# A nanobody against a winged helix regulator, side chain by side chain

The starting design was a 114-residue nanobody seated across helices, strands and loops of a winged helix-turn-helix transcriptional regulator from Bacillota. All structures and binding changes described here were computed, and none was checked by measurement.

Target sequence: MLKIKCPVGITQNIIAGKWKLVIIWTLKDGVLRFNELLRALPEIRQGYLTQQLRELERDGLVHREVYREVPPKVEYSLTDMGHKFLKVMDKMFE

Starting nanobody: QVQLVESGGGLVQAGGSLRLSCAASGSIFNIDDVGWYRQAPGKQRELVAAITIEDVIGYADSVKGRFTLSRDNAKNTVYLQMNSLKPEDTAVYYCNVLDDGKYWGQGTQVTVSS

Modelled complex:
Amino acid sequence: MLKIKCPVGITQNIIAGKWKLVIIWTLKDGVLRFNELLRALPEIRQGYLTQQLRELERDGLVHREVYREVPPKVEYSLTDMGHKFLKVMDKMFE
Amino acid sequence: QVQLVESGGGLVQAGGSLRLSCAASGSIFNIDDVGWYRQAPGKQRELVAAITIEDVIGYADSVKGRFTLSRDNAKNTVYLQMNSLKPEDTAVYYCNVLDDGKYWGQGTQVTVSS
């Protein structure tokens, strides 16, 4: 059972679709690193978060930026399409 | 709390190799970024290599091409393979979590002779 609730009052029993929606919603306010996403979503397993982020990136909703420096850094944010999808989500849950 | 234990140091001739291990008592390597640091006598501790939770690796210029960092999540261990060692690599080597790692272990001594 998924134990995180979206602040817009959505029902949390949406299985795989919920995690993508929750990730998009979590990224609404800006850029997050992987560990910050894990902290915001304590019930998601690391491997599943990785899979969901790769799928969101492939589908053009999430941008993954890699900084190859020392220390290295990976950041996630919404693309323009991701922001458009978020606007649709907001209307669904009003 | 996760404890990180360094091992694998020793005395080696210049041009030689060593492999350092950083073992965790928990699943830290699944949820945190880890770095290898070194501190030579009279010098500040410096980050020489780091790996993110997503396996993105960075190396300091002084070790790039000679050191290789890897992770084995099944053993909760991060390895630092050090090749073509130079006397300048002589230091105590530490591993720690990036950003919030304010508690340091004993480290492992690496000594490279001429």

Numbering runs sequentially along each chain, without an antibody scheme. The binder's D33 in CDR1 and D99 in CDR3 formed salt bridges with target R33. Framework L47 and CDR2's T52 lay against the target loop containing V70, P71 and P72. Further along CDR2, I53 met target F34 and Q46, while V56 covered target V66, P72 and V74. Binder E54 rested against target F34 and Y76, hydrogen-bonded to that tyrosine, and paired with target R54 and R64.

## CDR1 and the target's proline loop

The first candidate, I31E+L98Q in shorthand or I31->E + L98->Q as mutations are written here, was expected to bind about as well as the starting design, which remained the incumbent. In CDR1, position 31 traded a faint contact with target N35 for one with Q46. In CDR3, L98 had grazed target P71, whereas Q98 found no steady partner. Binder D99 also lost its salt bridge, with no evident net cost.

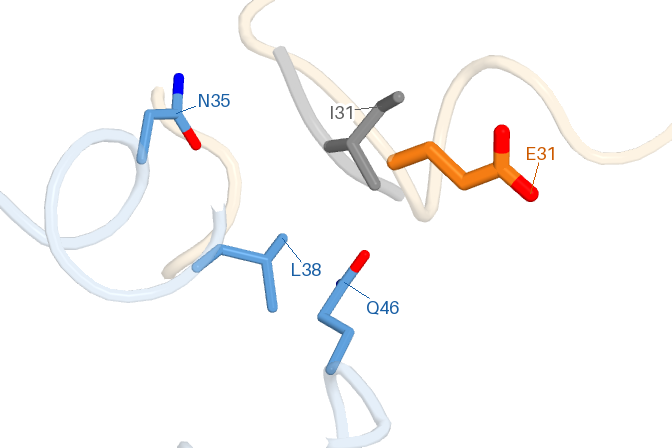
Binder I31->E near target N35, L38 and Q46, with the old side chain gray, the new one orange and target residues blue. The close-ups each come from a single predicted structure, whose polar contacts are dashed; the description keeps to bonds found in a majority of the models.

Carrying I31->E + G58->Y, the binder formed a far weaker predicted interaction than the incumbent. G58 in CDR2 had skimmed target E69, V70 and P72, and the variant could not be placed reliably. Since I31->E had been tolerated in another pairing, suspicion fell on the bulky tyrosine.

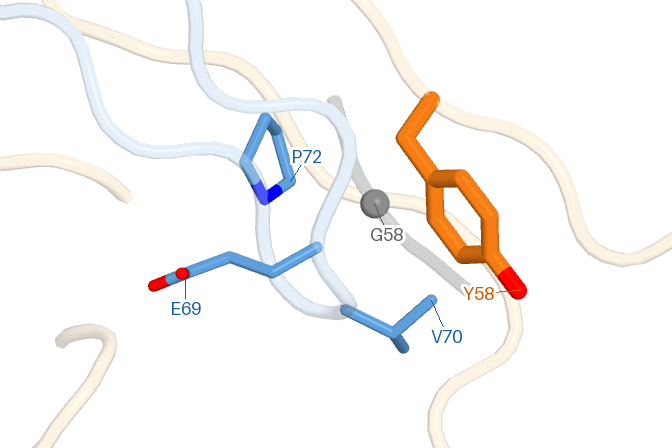
Binder G58->Y beside target E69, V70 and P72.

What D33->N + Y59->W did to predicted binding was weaken it. Asparagine removed the charge that binder D33 had offered target R33, while tryptophan enlarged a CDR2 residue that only brushed target V70. The lost charge was a plausible cause, but no dependable structure emerged to support it.

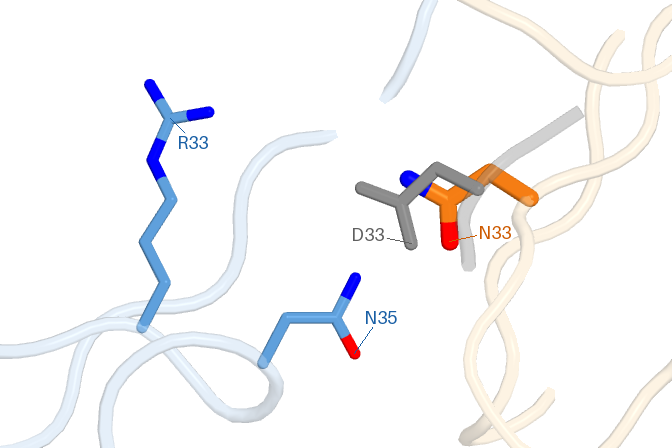
Binder D33->N with target R33 and N35.

The D32->T + G58->W candidate was computed to bind far less tightly. Binder D32 had made only slight contact with target N35, as had G58 with the proline loop. The new arrangement was uncertain, though a large indole may not have fitted where glycine had sat.

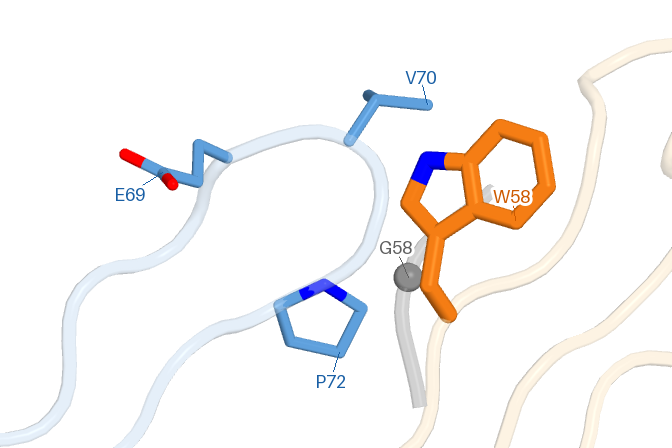
Binder G58->W beside target E69, V70 and P72.

## Around the target's F34 and Q46

I53->V + L98->Q seemed to enhance predicted affinity, and this candidate became the incumbent. The shorter valine kept its hydrophobic contact with target F34 but let go of Q46, and Q98 now settled against target P71. Binder D32 gained a hydrogen bond to target N35, while E54 lost target F34 and its bridge to R64. Trimming position 53 may have let the loops reseat, although neither mutation was tested alone.

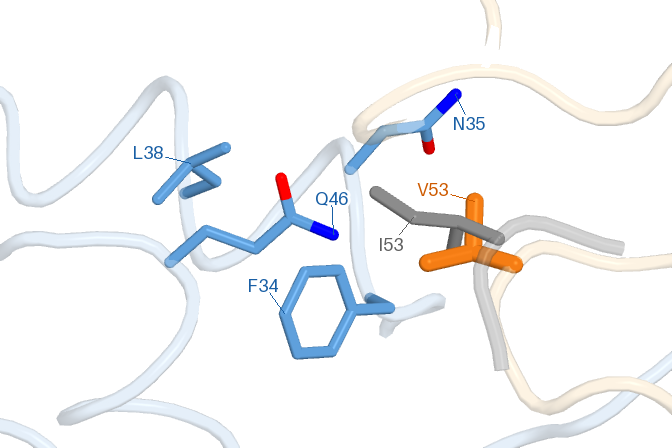
Binder I53->V among target F34, N35, L38 and Q46.

The D32->N + T52->V variant was expected to bind less tightly than this new incumbent. N32 kept the hydrogen bond to target N35, added one to Q46 and touched F34, while V52 stayed on target P72. Binder V53 reached target V74, and E54 bridged to target R54 and R64 but lost V74 and its hydrogen bond to Y76. These mixed changes did not clearly explain the decline.

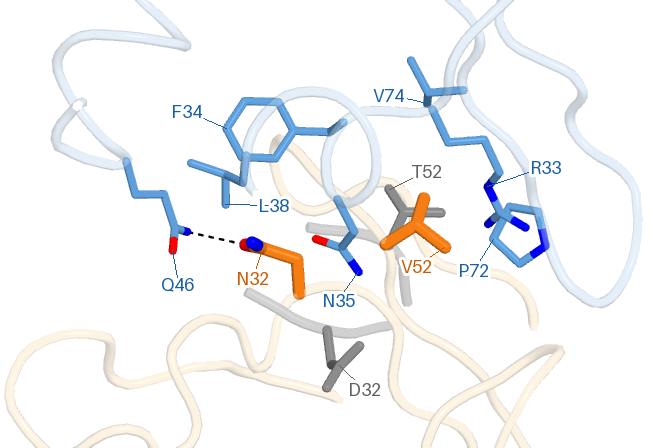
Binder D32->N + T52->V with target F34, N35, Q46, P72 and V74.

With I57->F + G58->N, the modelled interaction was far weaker. Both original CDR2 residues had lain lightly against the proline loop, and the variant had no trustworthy placement. Asparagine is modest in size, so glycine's backbone freedom may have mattered too, though the phenylalanine could also have been responsible.

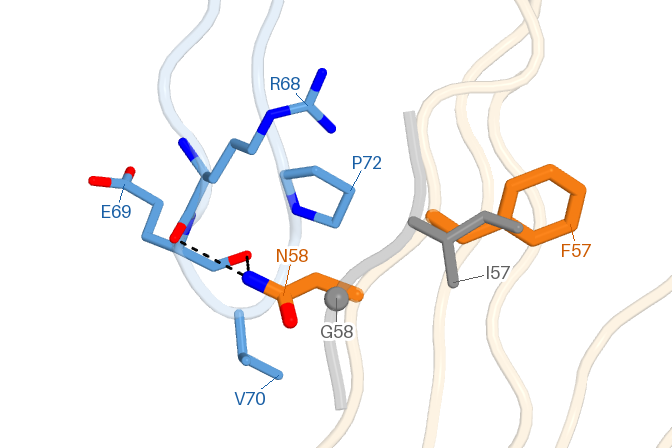
Binder I57->F + G58->N near target R68, E69, V70 and P72.

The predicted effect of N30->T + I31->Y was to leave binding about as it was, so the incumbent stayed. Position 30 in CDR1 kept its backbone hydrogen bond to target Q46, a kind of bond that can survive a side-chain swap. Position 31 moved from target L38 to F34 and Q46, apparently an even trade.

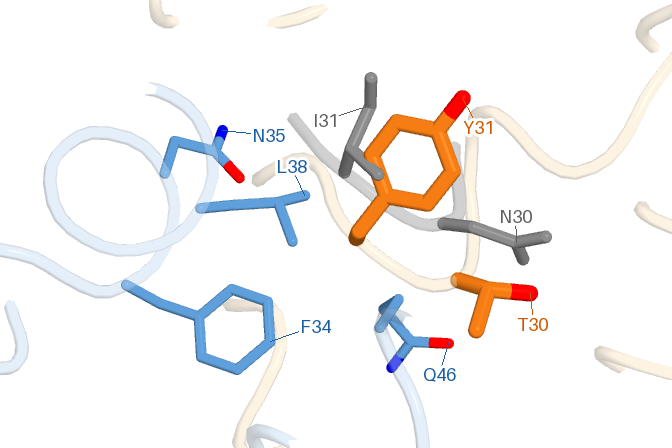
Binder N30->T + I31->Y with target F34, N35, L38 and Q46.

D32->L + T52->I appeared to diminish computed affinity sharply. Leucine's side chain could not make D32's hydrogen bond to target N35 and found no lasting contact, and binder Q98 left target P71. I52 touched target V74 as well as P72, binder A50 reached P72, and D33 bonded to N35. Those gains evidently fell short, perhaps because position 32 suited a polar group.

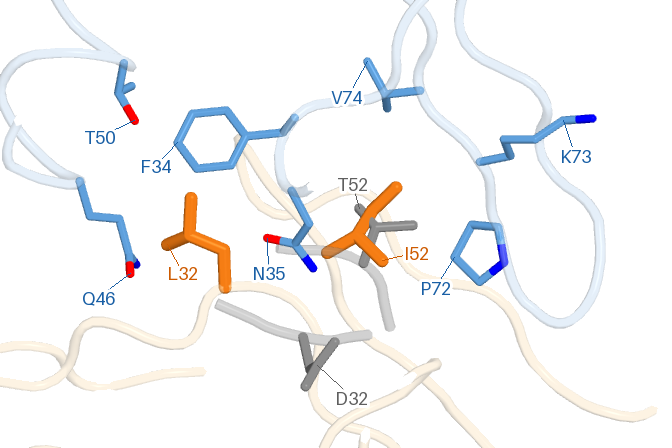
Binder D32->L + T52->I near target F34, N35, Q46, P72 and V74.

The V53->Y + E54->Y variant was expected to bind far less tightly. V53 had rested on target F34, while E54 had touched target V74 and hydrogen-bonded to Y76. Adjacent aromatic rings may have overfilled this space, but the complex was too uncertain to show it.

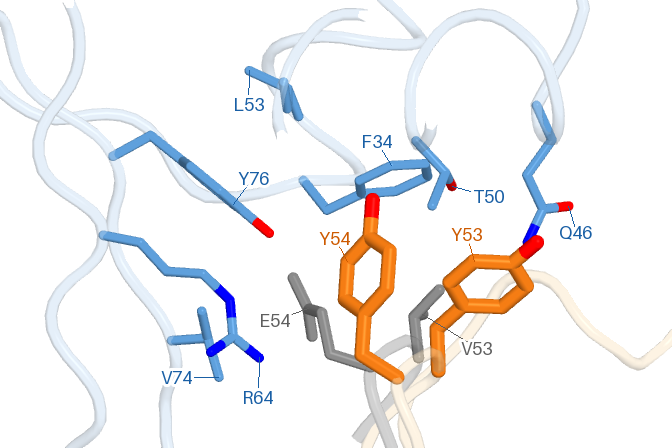
Binder V53->Y + E54->Y laid onto the earlier design's pose, near target F34, Q46, R64, V74 and Y76.

## CDR2 along the target's strands and loop

Carrying N30->A + G58->D, the binder made a far weaker predicted interaction, with no reliable docking position. The backbone bond from position 30 to target Q46 had already survived a substitution, making aspartate the likelier culprit. It would have brought both bulk and negative charge close to target E69.

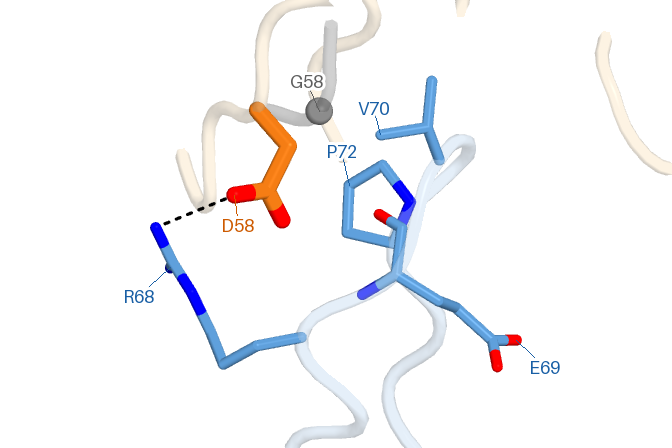
Binder G58->D beside target R68, E69, V70 and P72.

What N30->S + V56->Y did to modelled binding was strengthen it, and both mutations joined V53 and Q98 in the incumbent. S30 preserved the backbone bond to target Q46. Y56 kept target V66 and V74 and exchanged P72 for R68. A tyrosine ring can cover hydrophobic side chains while lying against an arginine, which may explain the gain, although serine's share was not separated.

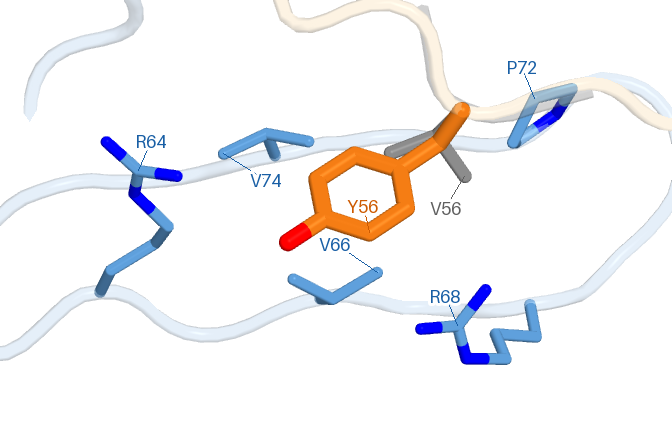
Binder V56->Y with target R64, V66, R68, P72 and V74.

The I57->R + G58->Y candidate was computed to bind less tightly than the updated incumbent. R57 lost isoleucine's light touch on target P72, while Y58 pressed against target V70 and P71. The binder sat differently on the target, suggesting that the ring found room only by shifting the whole arrangement.

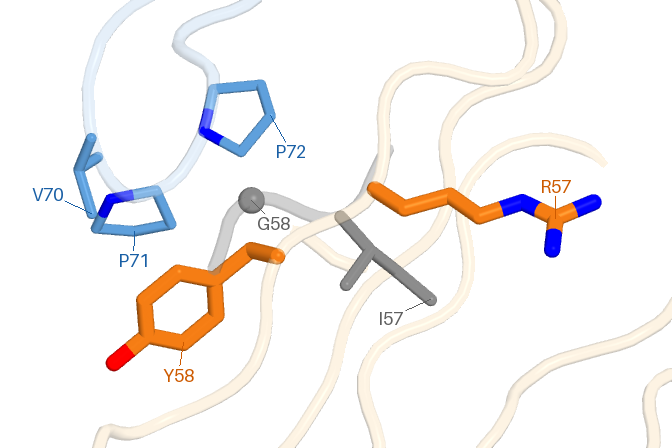
Binder I57->R + G58->Y beside target V70, P71 and P72.

I31->L + Y56->V seemed to diminish predicted affinity. L31 kept target Q46, lost L38 and gained a backbone hydrogen bond to N35. Restoring valine at 56 gave up target R68 for P72 again. That fitted a useful role for the tyrosine, though the CDR1 change could have contributed.

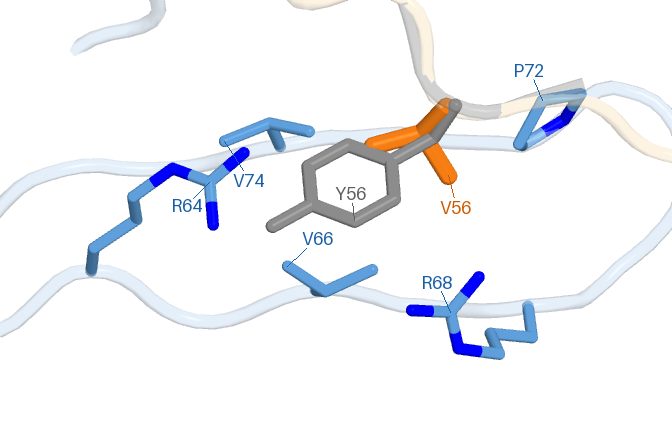
Binder Y56->V with target R64, V66, R68, P72 and V74.

The Y56->R + G58->K variant was expected to hold the target far less tightly. It replaced the ring lying on target V66, R68 and V74, and put a long side chain beside the proline loop. Repulsion between the new positive charges and target R68 was possible, but no credible placement was found.

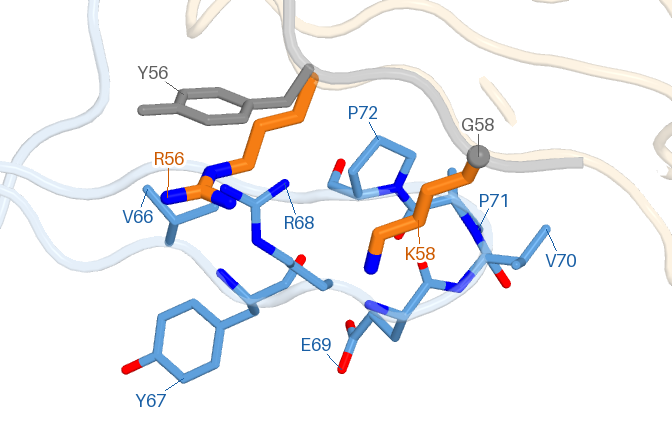
Binder Y56->R + G58->K laid onto the earlier design's pose, along target V66 through P72.

With G58->D + Y59->R, the computed interaction was also far weaker. Both original residues had only brushed target V70, with glycine also near P72, and the variant's position was unresolved. So little contact was at stake that crowding or a disturbed backbone seemed the likelier cause.

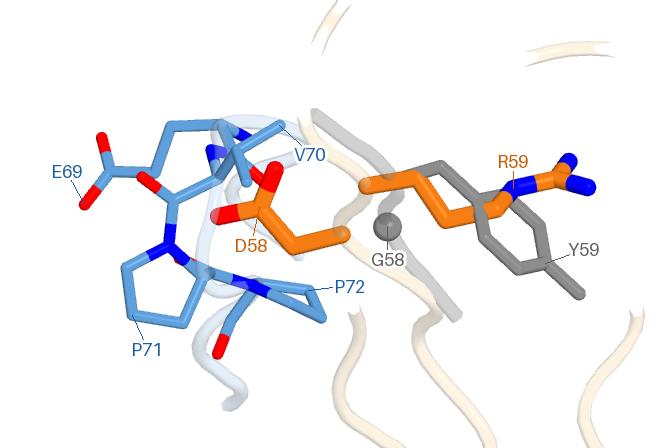
Binder G58->D + Y59->R laid onto the earlier design's pose, beside target E69 through P72.

## The helical patch and the flanks of CDR2

The predicted effect of V53->I + I57->F was to weaken binding greatly. I53 kept target F34 and regained Q46, while F57 grazed target P72 much as isoleucine had. These contacts did not account for so large a drop.

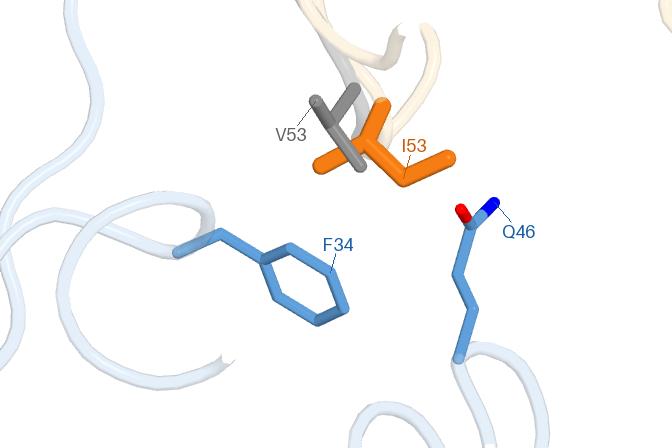
Binder V53->I with target F34 and Q46.

The I31->S + I57->F candidate was modelled as binding less tightly. The small, polar serine retained target Q46 but lost the hydrophobic contact with L38, and F57 again hardly engaged target P72. Every candidate containing F57 had declined, so the serine could not be assigned the blame.

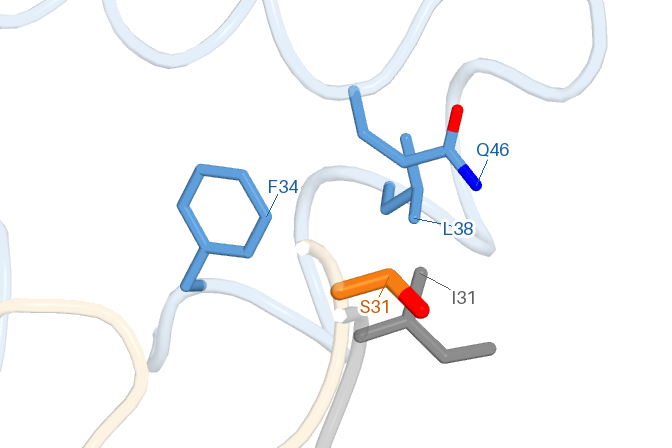
Binder I31->S near target F34, L38 and Q46.

T52->Q + G58->M appeared to cut predicted affinity severely. Compact T52 had fitted against target P72 and V74, with G58 just reaching V70 and P72. Longer side chains at both sites may have crowded the loop, although the variant could not be positioned with confidence.

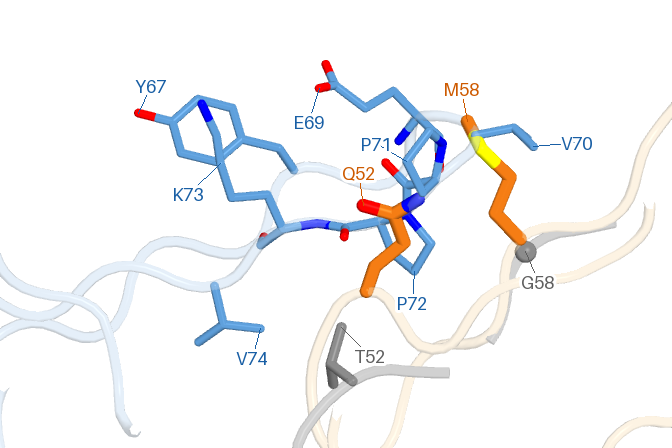
Binder T52->Q + G58->M laid onto the earlier design's pose, near target Y67 and E69 through V74.

## What this target wants from a binder

The best design combined N30->S + I53->V + V56->Y + L98->Q. It was predicted to bind far better than the start, with moderate confidence in its modelled interface.

Final nanobody: QVQLVESGGGLVQAGGSLRLSCAASGSIFSIDDVGWYRQAPGKQRELVAAITVEDYIGYADSVKGRFTLSRDNAKNTVYLQMNSLKPEDTAVYYCNVQDDGKYWGQGTQVTVSS

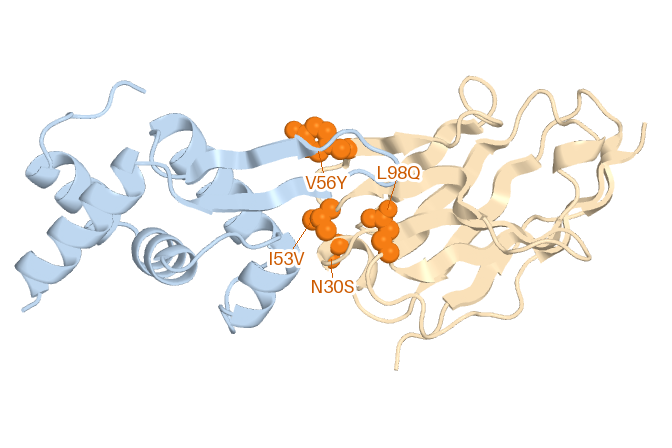
The whole final complex, with the target pale blue, the binder pale orange and side chains that differ from the start as orange spheres.

The predictions favored a CDR2 with compact side chains at 52 and 53, threonine against target P72 and V74 and valine against F34. They retained binder E54 as a hydrogen-bond partner for target Y76, and preferred designs with an aromatic Y56 across target V66, R68 and V74. Binder L47, A50 and Q98 gathered around target P71.

Elsewhere, the favored design offered acidic D33 and D99 to target R33, polar D32 to N35, and hydrophobic I31 to L38 and Q46. Position 30 held target Q46 through a backbone bond and accepted serine or threonine, while 31 also tolerated some variety.

Above all, the predictions favored keeping glycine at binder position 58. Every candidate that replaced it fared worse, usually far worse, whether the substitute was aromatic, aliphatic, polar or charged. Because mutations came in pairs, the other cautions are more tentative: avoid phenylalanine at 57, paired rings at 53 and 54, longer side chains at 52, and loss of the acids at 32 and 33.